The binder covered a patch of strands and adjoining loops on a DUF1653 domain-containing protein from Eubacteriales, a surface where aromatic and aliphatic side chains lay among charged ones. All structures and effects on binding described here were computed by prediction, not measured at the bench.

Target sequence: MPLSLVTKHYQPLERYILEPTYYLNDVKTVFKYENGTKTGEVQGYKYLVTNIDTFEQIEVFVSGTTPLIEPCKLVEFQEKGEKVFVEFENAVIKPFYSERDHEIKDSIKADKITLVEA

Starting minibinder, 71 residues: SERNRRALQRIREYLDAVDRQPLVTAGNLREARRMIDAVVPDSRAERRSLNIHRFLYYLLRRRLERQRAQQ

Modelled complex:
């Protein structure tokens, strides 16, 4: 069940998940599309994260051309057993219907992602 | 506090050492839990650090469970 099912508008993520610190699982590059064609321009990055208190896994989109960490660099860190923890600035959540998966899912985005120290 | 920072650093070092081991033991988890439970945080930064250490402890506990399931 999506966390944001009760409302159809963006709401602060902190209303649904109190703990602001997440473990960073993965980073995916999101490219801009023009007329259905993928361009070489980066729209932003999706961060697959796990909340350190609730263990909820979510995907958070942050726009911009510079990621917190390059996807390939994160893989290198993981191979060394190094773990990355993050927080988001102004994270918000809204439900959407996924035609691909035939279910309602959460859309989560934030203004900024920052590294946090253990 | 300086005492808390030292304690948190020792916990981090211990958890990292256990993470590098080929196998995690129940004794490792008991010791880590004891160290974590002994800290009373004095600030938001210390609470965050302690919570991260609890999360790392949880990951190691999951690893031990997987090890046992493979026997």
């Amino acid at each position: 069940m999506p966390l944001s099912l009760v409302t159809k508008h963006y709401q602060p993520l902190e209303r649904y998940i109190l703990e602001p610190t997440y473990y960073l699982n993965d980073v995916k590059t999101v490219f801009k599309y023009e007329n259905g064609t993928k361009t070489g321009e980066v729209q932003g990055y999706k961060y697959l994260v796990t909340n350190i208190d609730t263990f909820e896994q979510i995907e958070v989109f942050v726009s911009g051309t510079t990621p917190l960490i390059e996807p390939c660099k994160l893989v290198e860190f993981q191979e060394k057993g190094e773990k990355v923890f993050v927080e988001f600035e102004n994270a918000v959540i809204k439900p959407f219907y996924s035609e691909r998966d035939h279910e309602i899912k959460d859309s989560i985005k934030a203004d900024k992602i920052t590294l946090v120290e253990a | 506090s300086e005492r808390n920072r030292r304690a948190l650093q020792r916990i981090r070092e211990y958890l990292d050492a256990v993470d590098r081991q080929p196998l995690v033991t129940a004794g490792n988890l008991r010791e880590a839990r004891r160290m974590i439970d002994a800290v009373v945080p004095d600030s938001r930064a210390e609470r965050r650090s302690l919570n991260i250490h609890r999360f790392l402890y949880y990951l190691l506990r999951r690893r031990l469970e997987r090890q046992r399931a493979q026997q």

Most contacts came from the binder's third helix. Its Phe55 lay against target Tyr23, Thr50, Ile52, Phe55 and Phe85, while its Ile52 and Leu56 also met target Phe85. Binder Arg48 formed a salt bridge with target Glu87, as did Asp19, from the first helix, with target Lys83. Both chains happened to have an Ile52 and a Phe55. Each trial was compared with its parent, the best design up to that point.

## Trial 1: H53V

It would seem that H53V left predicted affinity about where it was. Binder His53, on the third helix, had only grazed target Ala118, and valine made no lasting contact. The neighbouring binder Ile52 lost its packing against target Thr21 and Ala118, at no evident cost. The parent was kept.

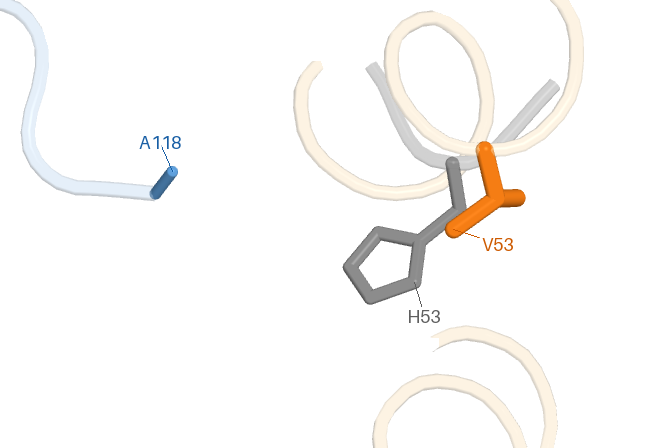
H53V beside target Ala118, with the old side chain in gray, the new one in orange and the target in blue. Each close-up shows one of several predicted models, with close polar atoms joined by dashes; the text follows the consensus of the predictions, so the two can differ.

## Trial 2: R48Y and I52Q

Judged against the parent, R48Y with I52Q gave greatly diminished predicted binding. Binder Arg48 had paired with target Glu87 and leaned on Val116, while binder Ile52 had rested against target Thr21, Phe85 and Ala118. The variant could not be placed reliably. Losing the charge or making a hydrophobic contact polar could each have been responsible.

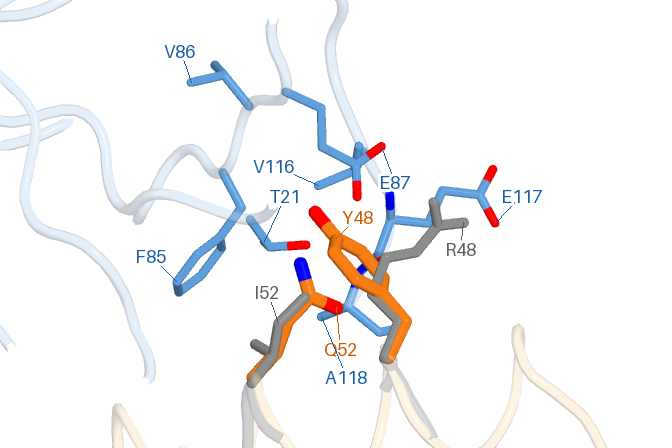
R48Y and I52Q laid onto the parent's pose, near target Thr21, Phe85, Glu87, Val116 and Ala118.

## Trial 3: I52H

With I52H, modelled binding deteriorated sharply relative to the parent. No dependable pose emerged, and this time the change at binder position 52 stood alone. A flat, polar imidazole was probably a poor substitute for a branched hydrocarbon among target Thr21, Phe85 and Ala118.

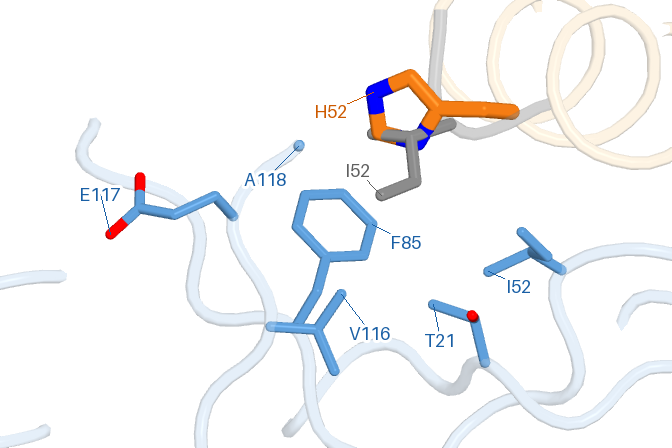
I52H among target Thr21, Ile52, Phe85 and Ala118.

## Trial 4: R12E and I52R

R12E with I52R appeared to leave predicted affinity far lower. Binder Arg12, on the first helix, had touched target Ala118 and hydrogen-bonded to its backbone. The variant's position was too uncertain to assign contacts. A charge in the hydrophobic site of binder Ile52 was a plausible cause, though R12E may have contributed.

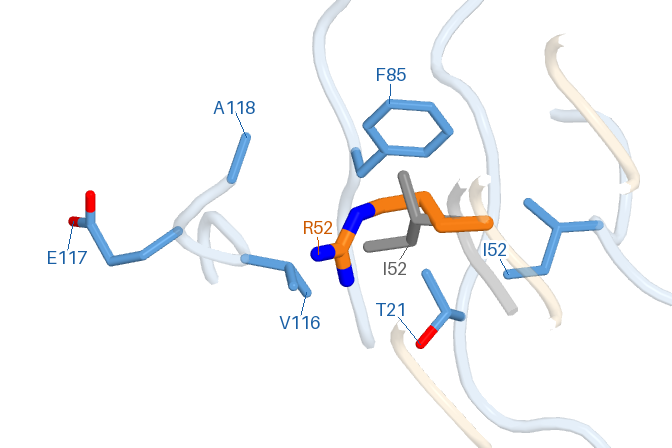
I52R with target Thr21, Ile52, Phe85 and Ala118.

## Trial 5: L56M

Set against the parent, L56M conferred no real change in computed binding. Leucine had packed against target Lys83 and Phe85, whereas methionine only brushed them. A flexible, nonpolar side chain evidently sufficed despite the looser fit, but the parent stayed.

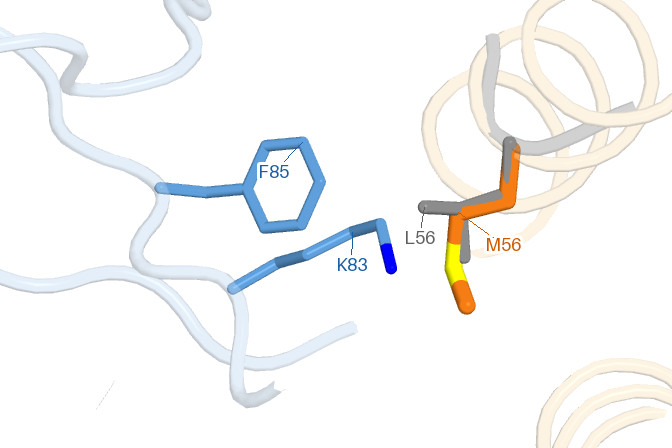
L56M next to target Lys83 and Phe85.

## Trial 6: R48V and F55V

With R48V and F55V, predicted binding fell far below the parent's. The variant had no convincing placement. Valine could not reproduce binder Arg48's salt bridge, and was probably too short to replace binder Phe55 across the patch around target Tyr23, Phe55 and Phe85. The pairing left each edit's share unresolved.

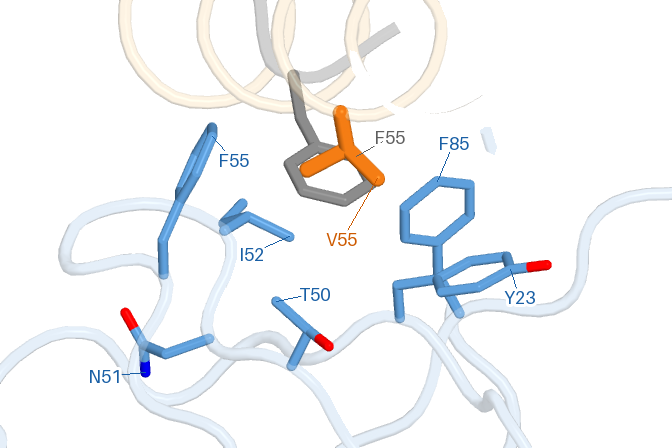
F55V facing target Tyr23, Thr50, Ile52, Phe55 and Phe85.

## Trial 7: S49L and I52A

S49L with I52A seemed to leave expected affinity lower. Binder Leu49, on the third helix, settled against target Ala118, which serine had scarcely reached. Binder Ala52 retained target Phe85 and Ala118 but lost Thr21. Packing also disappeared between binder Arg48 and target Val116, and between binder Phe55 and target Phe85. Alanine may have underfilled the site, although this variant, unlike those with polar replacements there, kept a recognisable pose.

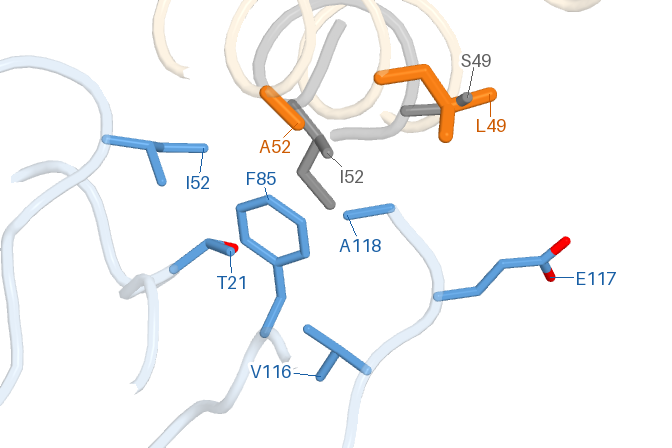
I52A and S49L near target Thr21, Phe85, Val116 and Ala118.

## Trial 8: L56F

Compared with the parent, L56F gave weaker modelled binding. The new ring still lay against target Lys83 but lost leucine's contact with Phe85. Hydrophobicity alone was apparently not enough, perhaps because a rigid ring could not turn to meet both residues.

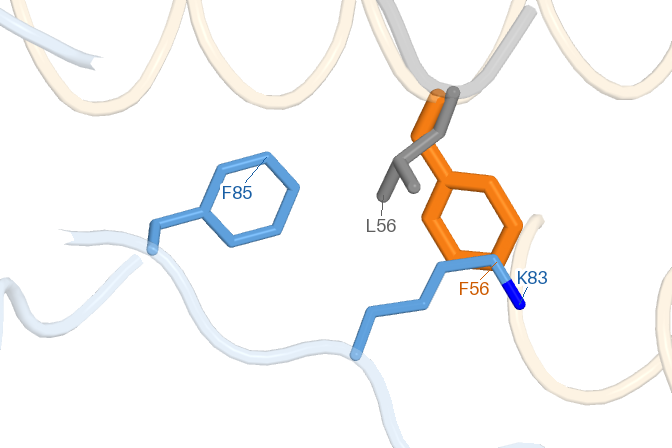
L56F alongside target Lys83 and Phe85.

## Trial 9: S49I and L56E

With S49I and L56E, predicted binding declined from the parent's. Binder Ile49 made firmer contact with target Ala118 than serine had. Binder Glu56 lay against target Lys83 without forming a salt bridge, and no longer reached Phe85. That loss echoed L56F, though a cost from S49I could not be excluded.

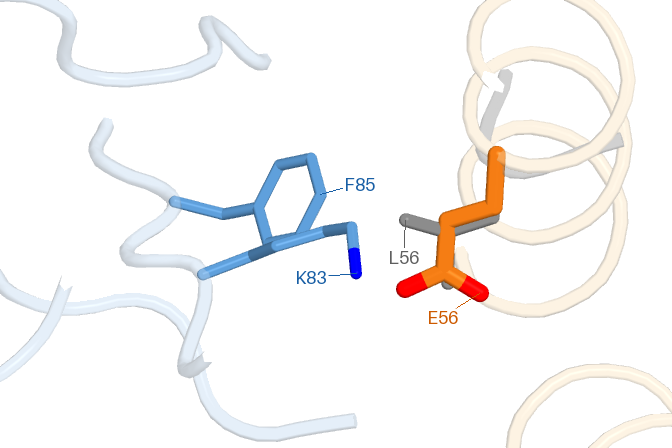
L56E with target Lys83 and Phe85.

## Trial 10: L56R

It would seem that L56R left computed affinity essentially unchanged. Arginine gave up target Lys83 but stayed against Phe85, perhaps through its aliphatic stem. Across the substitutions so far, keeping at least some touch on target Phe85 appeared to matter more than holding Lys83. The edit was not carried forward.

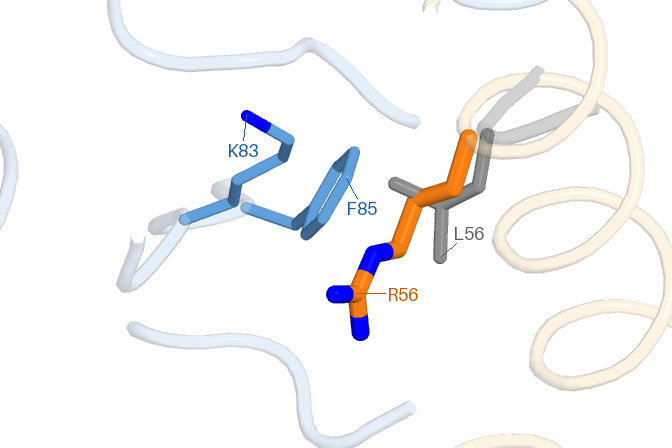
L56R beside target Lys83 and Phe85.

## Trial 11: R12F and R48P

Judged against the parent, R12F with R48P conferred much poorer predicted binding. No trustworthy pose remained. Neither new side chain could supply the arginines' polar links to target Ala118 and Glu87, and proline may also have distorted the third helix. These effects could not be separated.

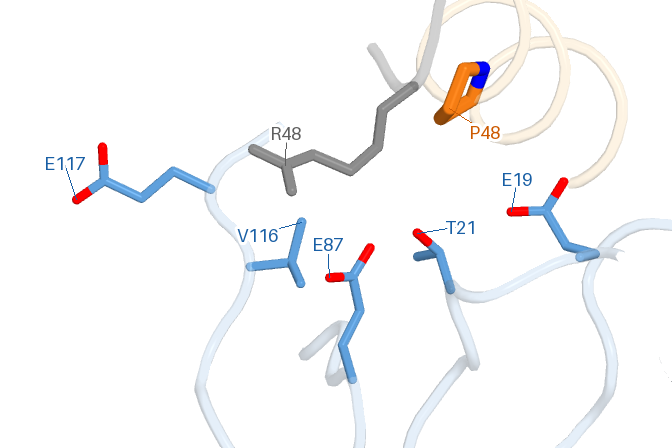
R48P near target Glu19, Thr21, Glu87 and Val116.

## Trial 12: R62M

With R62M, modelled binding improved over the parent. Neither arginine nor methionine at this third-helix position made a persistent contact with the target, so the contacts did not explain the gain. The variant became the new parent.

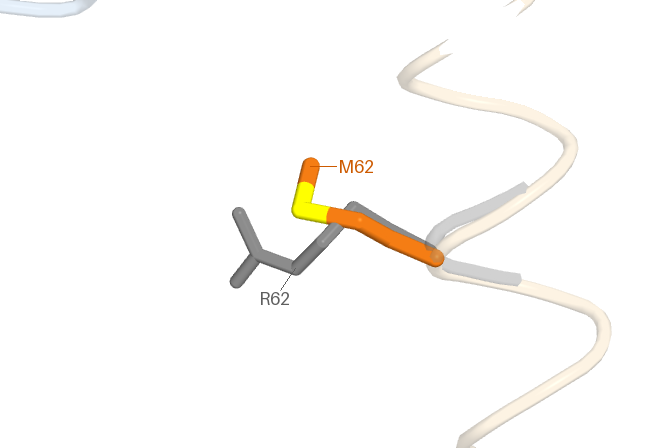
R62M, with no target residue close enough to be drawn.

## Trial 13: R48V and N51L

R48V with N51L appeared to leave predicted affinity lower. Binder Val48 lost arginine's salt bridge to target Glu87 and its contact with Val116, merely skimming target Glu19, Thr21 and Ile52. A turn along the helix, binder Leu51 packed against target Glu19 and Ile52, which asparagine had only grazed. The added packing probably failed to make up for the lost arginine, and both edits were dropped.

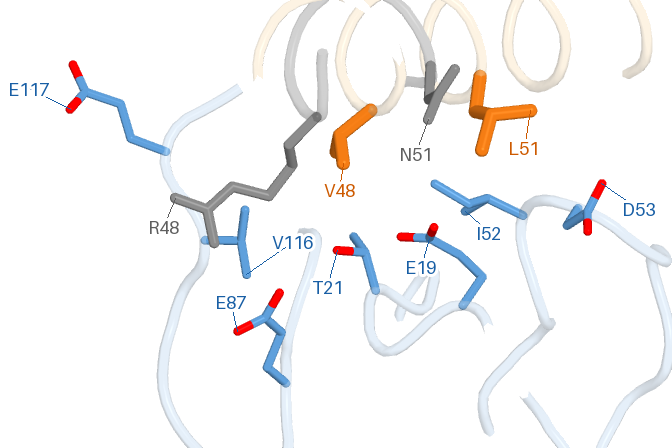
R48V and N51L among target Glu19, Thr21, Ile52, Glu87 and Val116.

## Trial 14: N51R

Relative to the parent, N51R conferred improved predicted binding. Where asparagine had hardly engaged the target, binder Arg51 formed a salt bridge with target Asp53, hydrogen-bonded to Thr21 and the backbone of Glu19, and rested on target Ile52. Arginine likely suited these loops because its long stem could cover a nonpolar side chain while its charged tip reached the surrounding oxygens. N51R joined R62M in the parent.

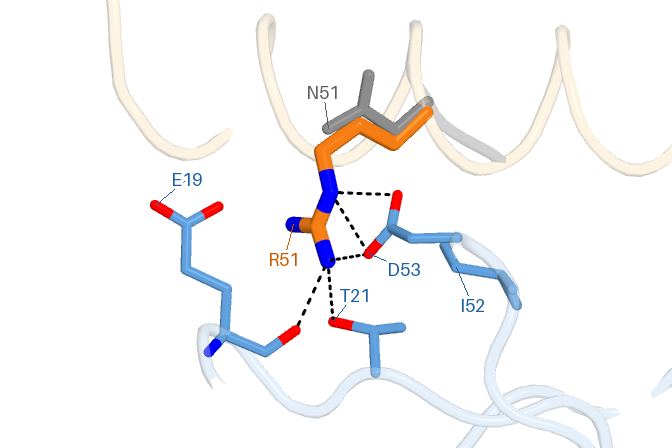
N51R with target Glu19, Thr21, Ile52 and Asp53.

## Trial 15: Q9R and R68L

With Q9R and R68L, computed binding deteriorated against the parent. Binder positions 9 and 68, on the first and third helices, had no stable target contact before or after. The interface offered no explanation, and neither edit was kept.

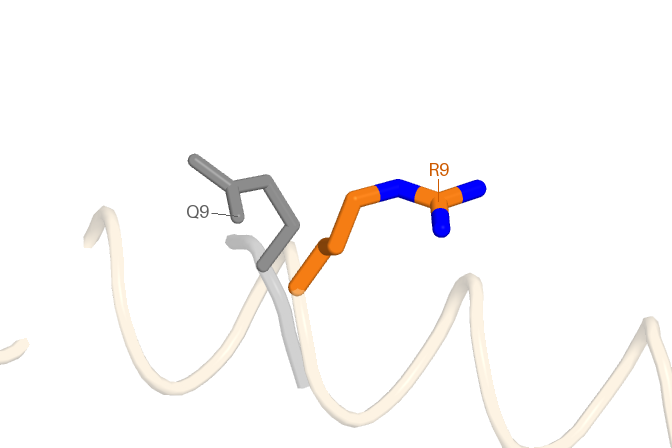
Q9R, with no target residue near enough to be shown.

## Trial 16: L56I and Y58E

It would seem that L56I with Y58E left predicted affinity higher. Binder Ile56 preserved the packing against target Lys83 and Phe85, and binder Glu58 lay against target Phe55 as tyrosine had. Binder Met62 now met target Phe55 too, while binder Arg51 lost its hydrogen bond to target Thr21. The new methionine contact may have helped, but neither edit could be credited alone. Both were carried forward.

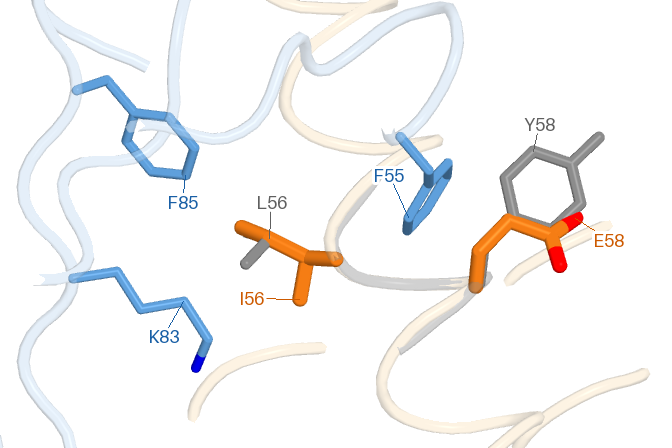
L56I and Y58E beside target Phe55, Lys83 and Phe85.

## The resulting design

The best design of the series carried N51R, L56I, Y58E and R62M. Its predicted binding was far better than that of the start, and its interface was modelled with confidence.

Final sequence: SERNRRALQRIREYLDAVDRQPLVTAGNLREARRMIDAVVPDSRAERRSLRIHRFIYELLRMRLERQRAQQ

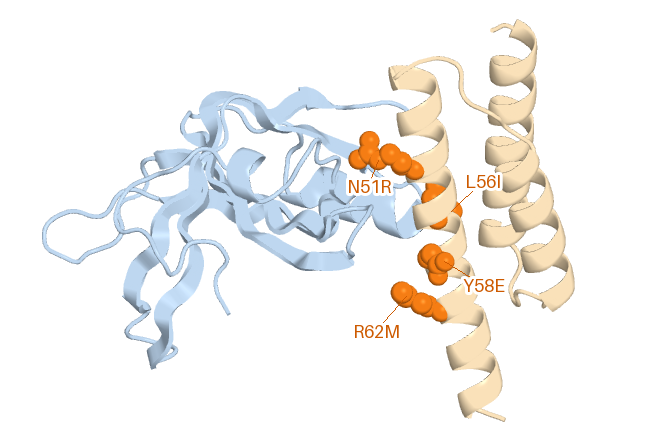
The whole final complex, with the target in pale blue, the binder in pale orange and the side chains changed by N51R, L56I, Y58E and R62M as orange spheres.

## What this target wants from a binder

The predictions favored a helix with a hydrophobic centre: a branched, nonpolar isoleucine at binder position 52 and phenylalanine at 55, both meeting target Phe85, although position 55 was changed only in a pair. Binder position 56 was more accommodating, accepting leucine, methionine, arginine or, alongside Y58E, isoleucine, all of which kept some contact with that same target ring.

Around this centre, they favored arginines at binder positions 48 and 51, facing target Glu87 and Asp53. Methionine was preferred to arginine at binder position 62, and ended up with Glu58 against target Phe55. Binder Asp19 and Leu59 met target Lys83 in both the starting and final designs but were never varied.

By these predictions, the changes to avoid were polar or charged residues at binder position 52, and side chains at 56 that lost target Phe85. On the less direct evidence of paired edits, so were shrinking binder residue 52 or 55 and giving up the arginine at 48.